# Side-chain preferences of a nanobody against a bacterial four helix bundle protein

The target was a bacterial four helix bundle protein, possibly one domain of a longer chain, and the binding site spanned helices and adjoining loops.

Target sequence: MYSLKWHKNLSEEKWFNRSRGQQVLMIANELNRAKNHIVTGRTDSVNECYERAFELTDLTSSDPKWRGKLKELRRFREVLAMQYTAEKKDIRMNTLLYIHLIRLSAEASRLLFPAKTIPK

Starting nanobody (VHH): EVQLLESGGGEVQPGGSLRLSCAASGFTLSDYVMSWYRQAPGKQREWVSTIDFDGDTYYAESVKGRFTISRDNAKNTLYLQMSSLRAEDTAVYYCAAGLVFDYDRNLVYEEDYFYWGQGTLVTVKP

Residues are numbered sequentially along each chain, not by an antibody scheme. All structures and binding outcomes here were computed, and none was measured experimentally.

The target site combined basic residues (K14, R18, R33, R52), polar residues (N9, Q22, N29) and hydrophobic ones (including L10, L25, M26, L111 and L112). In the starting binder, CDR1 lay against target L111, acidic CDR2 residues paired with target K14 and R18, and CDR3 stretched across most of the site. Each candidate was made from the running best and compared with it.

## 1. Positions 53 and 99

Changing F to E at position 53 and L to V at position 99 was predicted to be neutral, so the starting design stayed. Binder F53 had rested against target R18, Q22 and M26, whereas E53 formed a salt bridge with R18. The shorter V99 kept target L25 and L111 but lost L112. The new charge pair may have offset the lost packing, although the pose also shifted and neither edit was tested alone.

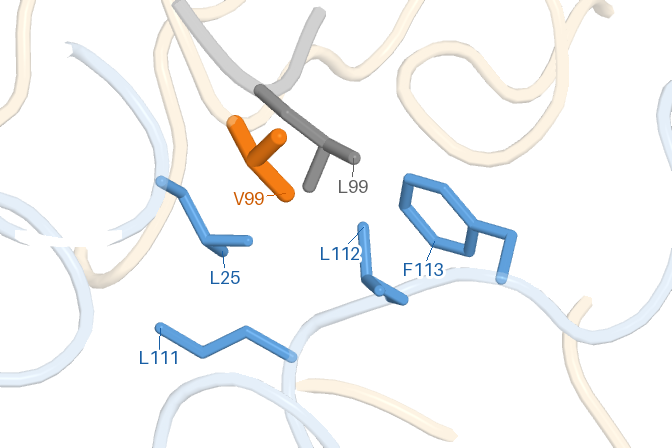
L to V at position 99, with the old side chain gray, the new one orange, and target L25, L111, L112 and F113 blue. Only one of the repeated predictions is pictured each time, with dashes for its possible hydrogen bonds; the text goes by what most predictions agree on, which may be fewer bonds.

## 2. Position 112

Predicted binding was stronger after D to S at position 112, and this candidate became the running best. In CDR3, D112 had hydrogen-bonded to target N29, which serine only grazed, and binder L99 lost contact with target L25. These losses did not explain the improvement.

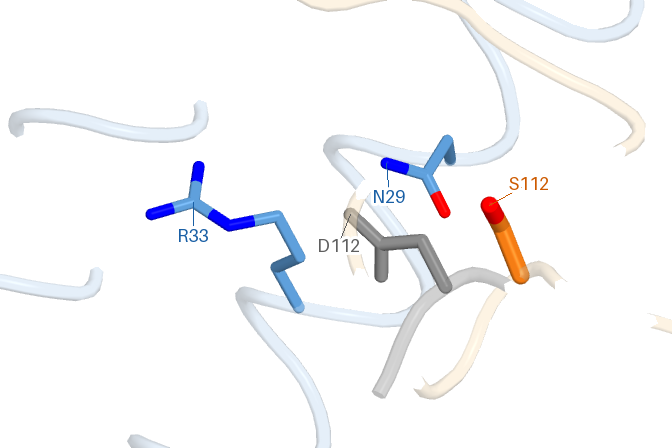
D to S at position 112, beside target N29 and R33.

## 3. Positions 29 and 106

The candidate with L to I at position 29 and N to G at position 106 ranked far lower. Binder position 29, in CDR1, made no lasting target contact with either side chain, and N106 in CDR3 had only brushed target N9. Elsewhere, binder Y32 lost its packing against target L111, and binder Y103 its backbone hydrogen bond to N9. A flexible glycine or a branched isoleucine could have unsettled its loop, but their effects were not separated.

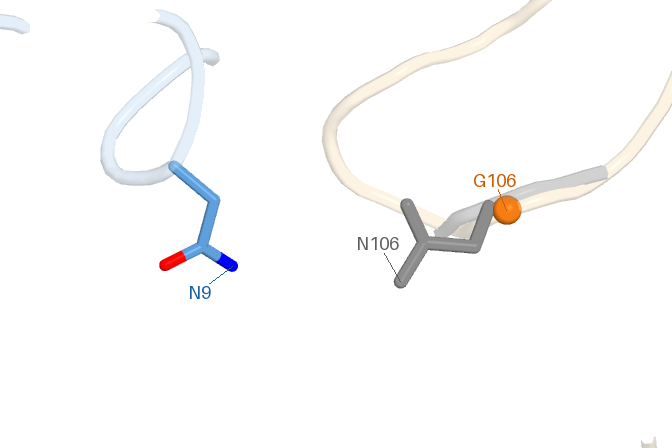
N to G at position 106, near target N9.

## 4. Position 102

D to S at position 102 was computed to be strongly unfavorable. D102, in CDR3, had formed a salt bridge with target R52, while serine found no steady partner. The backbone hydrogen bond from binder Y103 to target N9 also disappeared. In this background, the charge pair was probably lost without adequate compensation.

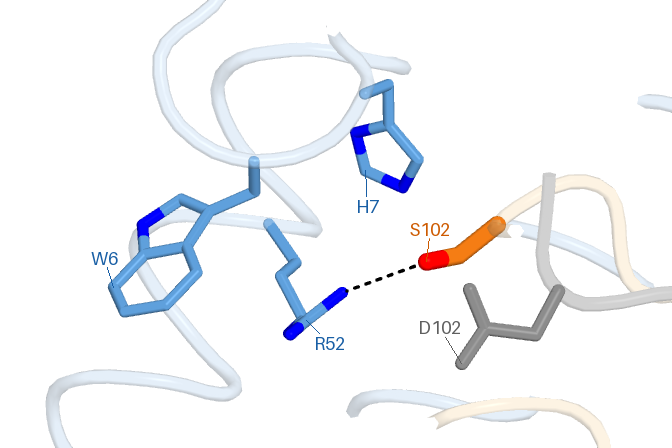
D to S at position 102, with target W6, H7 and R52.

## 5. Positions 32 and 109

Together, Y to F at position 32 and Y to K at position 109 made predicted binding much weaker. Binder Y32 had hydrogen-bonded to the backbone of target L111, while binder Y109 lay against target R33 and hydrogen-bonded to R52. The candidate could not be placed reliably, leaving its contacts unknown. Losing the hydroxyl at 32, or bringing a positive charge near the arginines, were both plausible causes.

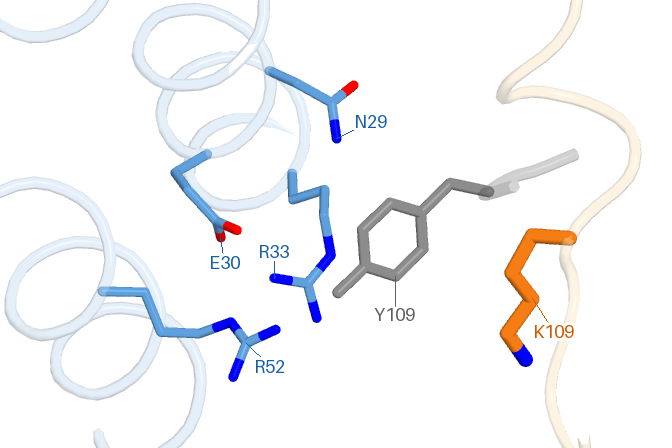
Y to K at position 109, overlaid on the earlier pose, with target N29, E30, R33 and R52.

## 6. Position 103

Y to H at position 103 was predicted to be highly deleterious. This CDR3 tyrosine had contacted target L10 and M26 and hydrogen-bonded to R18, with a backbone hydrogen bond to N9. Histidine maintained none of these, and the pose shifted, bringing binder D102 near the like-charged target E30. The smaller, more polar ring apparently could not fill the tyrosine's place.

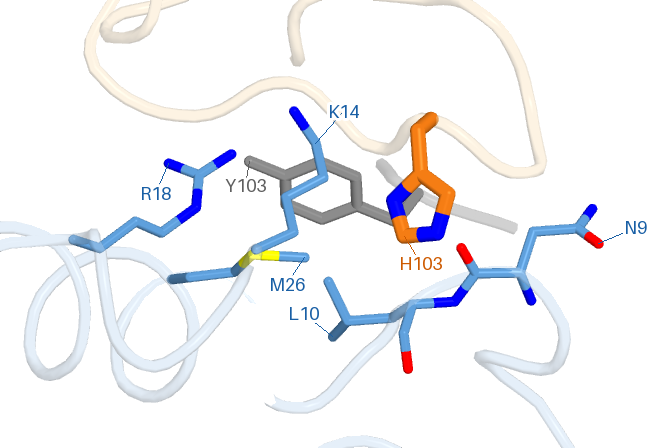
Y to H at position 103, among target N9, L10, K14, R18 and M26.

## 7. Position 109

With Y to T at position 109, the candidate ranked lower. Threonine lost the tyrosine's packing against target R33 and its hydrogen bond to R52, presumably because it was too short. Binder F53 and L99 regained contact with target M26 and L25, respectively, but this seemingly did not compensate.

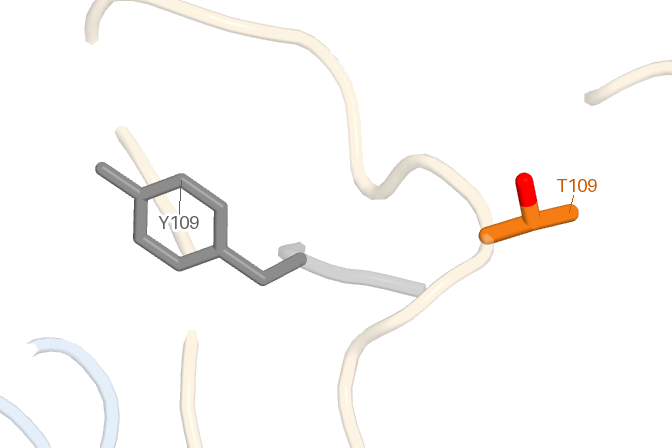
Y to T at position 109, with the old binder overlaid on the new pose and no target residue near enough to draw.

## 8. Positions 53 and 103

Predicted binding was far weaker with F to D at position 53 and Y to I at position 103. Binder F53 had lain against target R18 and Q22, and binder Y103 against target L10 and M26. No reliable pose emerged without these rings. The result agreed with a need for tyrosine at 103, though either edit could have contributed.

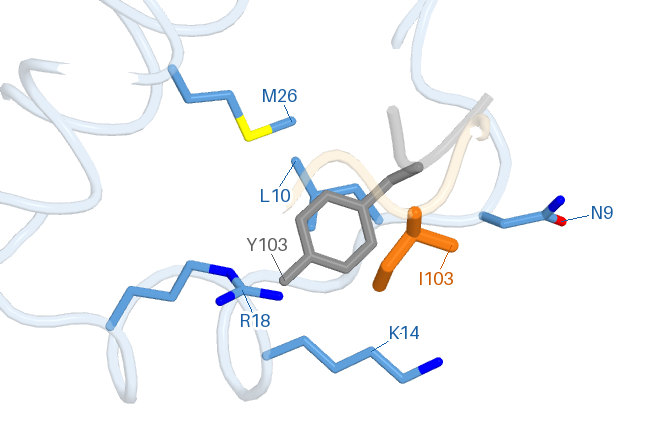
Y to I at position 103, with target N9, L10, K14, R18 and M26.

## 9. Positions 112 and 114

The candidate with S to E at position 112 and F to Q at position 114 ranked far higher and became the running best. Where serine had scarcely reached target N29, E112 hydrogen-bonded to it and formed a salt bridge with target R33. Binder F114 had lacked a steady contact, and Q114 only skimmed target L112. Binder F53, L99 and Y103 also gained packing against target M26, L25 and W15, respectively. Glutamate's reach and charge offered a likely explanation, but the edits were not tested separately.

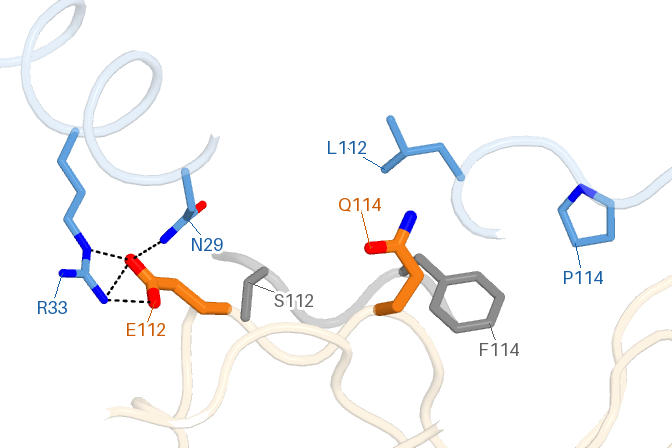
S to E at position 112 and F to Q at position 114, with target N29, R33, L112 and P114.

## 10. Positions 54 and 104

Combining D to Y at position 54 with D to P at position 104 was computed to be very unfavorable. Binder D54 had formed a salt bridge with target R18, and binder D104 a backbone hydrogen bond with target N9. The new pose was too uncertain to interpret. Tyrosine removed a charge, while proline restricted the backbone and removed its amide hydrogen, and either might have been costly.

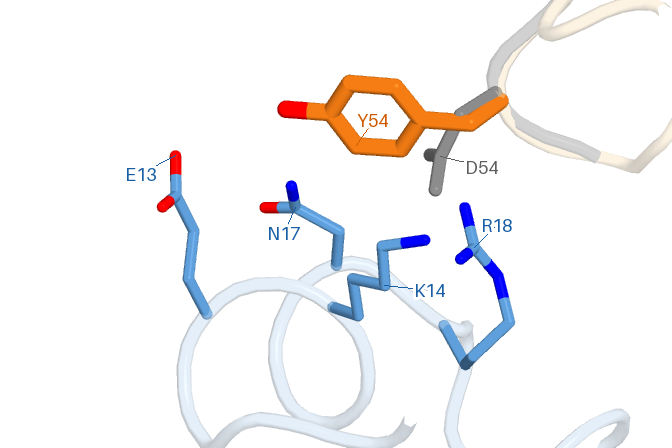
D to Y at position 54, overlaid on the earlier pose, with target E13, K14, N17 and R18.

## 11. Position 54

D to N at position 54 weakened predicted binding. The salt bridge with target R18 became a hydrogen bond, and binder F53 and Y103 lost their packing against target M26 and W15, respectively. Because asparagine resembles aspartate in size, the comparison suggested that the negative charge itself mattered.

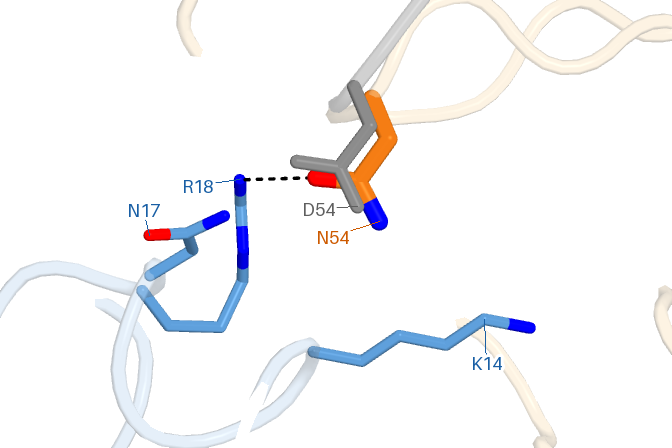
D to N at position 54, beside target K14, N17 and R18.

## 12. Positions 101 and 115

F to I at position 101 and Y to F at position 115 left the ranking about the same, and neither was kept. Both residues at 101 only grazed target M26, while F115 settled more closely against target P114 than tyrosine had. Binder D52 and D54 gained salt bridges with target K14, perhaps balancing the loss of backbone hydrogen bonds to target N9.

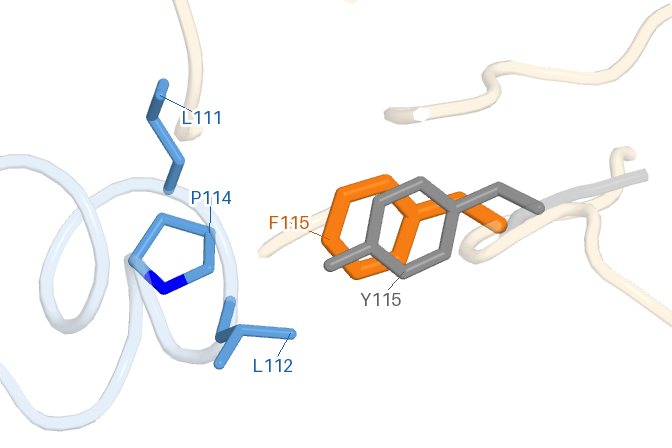
Y to F at position 115, near target L111, L112 and P114.

## 13. Positions 31 and 112

The pairing of D to Y at position 31 and E to D at position 112 was predicted to be deleterious. Binder D31 had made a backbone hydrogen bond to target Q22 and rested against L111, whereas Y31 made only glancing contacts. D112 still bonded to target N29 but lacked the salt bridge to R33, which binder E111 took up. This was consistent with a preference for the longer acid at 112, without isolating it.

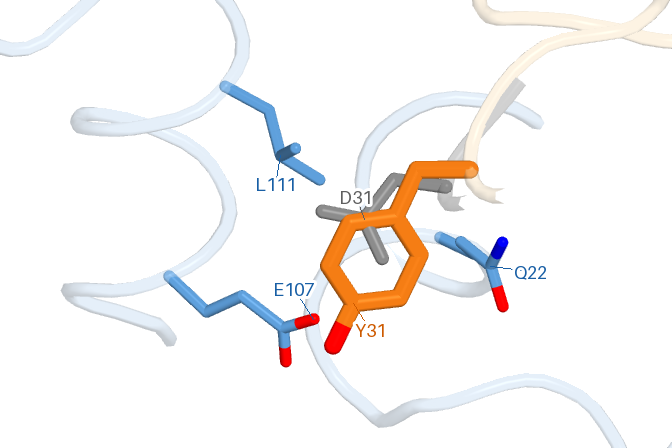
D to Y at position 31, with target Q22, E107 and L111.

## 14. Position 104

D to K at position 104 was computed to be neutral and was not carried forward. The backbone hydrogen bond to target N9 survived the charge reversal, suggesting that the main chain mattered more here than the side chain. Binder D102 lost its salt bridge with target R52 at no evident net cost.

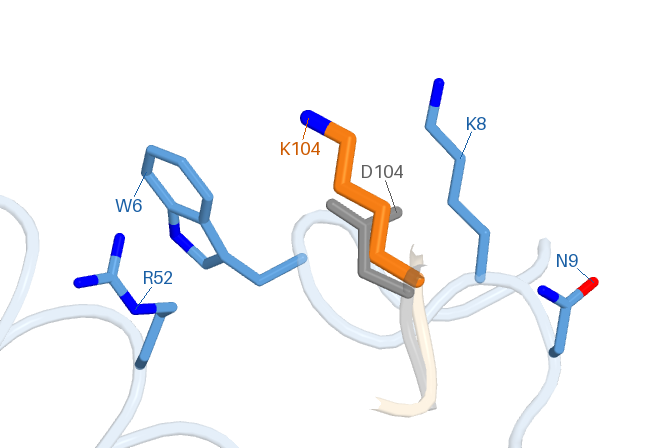
D to K at position 104, with target W6, K8, N9 and R52.

## 15. Position 102

D to S at position 102 ranked higher this time and gave the new running best. Serine exchanged the salt bridge with target R52 for a hydrogen bond to target R33. Binder Y103 lost its backbone bonding to target N9 but gained contacts with K14 and R18, and binder D52 again paired with target K14. The same edit had ranked far lower in candidate 4, before the binder carried E112 and Q114. Possibly E112 now held target R33 within the serine's reach.

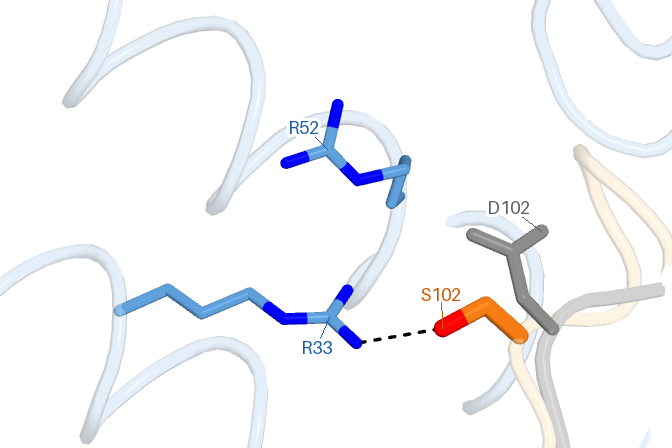
D to S at position 102, beside target R33 and R52.

## The best design and what the target favored

Candidate 15 was the best overall, ranking far higher than the start. Its net edits were D to S at position 102, D to E at position 112 and F to Q at position 114.

Final sequence: EVQLLESGGGEVQPGGSLRLSCAASGFTLSDYVMSWYRQAPGKQREWVSTIDFDGDTYYAESVKGRFTISRDNAKNTLYLQMSSLRAEDTAVYYCAAGLVFSYDRNLVYEEEYQYWGQGTLVTVKP

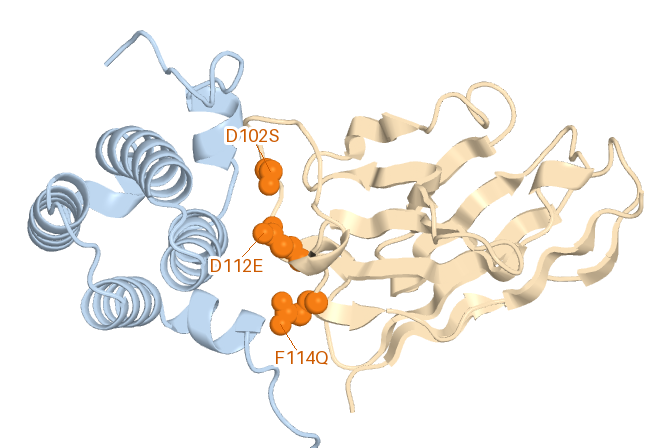
The whole final complex, with the target pale blue, the binder pale orange and side chains that differ from the start as orange spheres.

The predictions favored a binder that met the target's basic residues with well-placed acids. Aspartate at 54, flanked by binder D52 and D56, faced target K14 and R18, while glutamate at 112 reached both target N29 and R33. Tyrosine was preferred at 103, against target L10, W15 and M26, and at 109, against target R33. Binder F53, L99 and V100 supplied further hydrophobic packing, although their individual contributions were not isolated.

The predictions disfavored shrinking those tyrosines or neutralizing position 54. Glycine at 106 and proline at 104 also warranted caution, though each was tried only alongside another edit. Lysine at 104 and the paired edits at 101 and 115 were tolerated. Serine at 102 was favored only with E112 and Q114 present, so an edit rejected in one background could merit retesting once its surroundings had changed.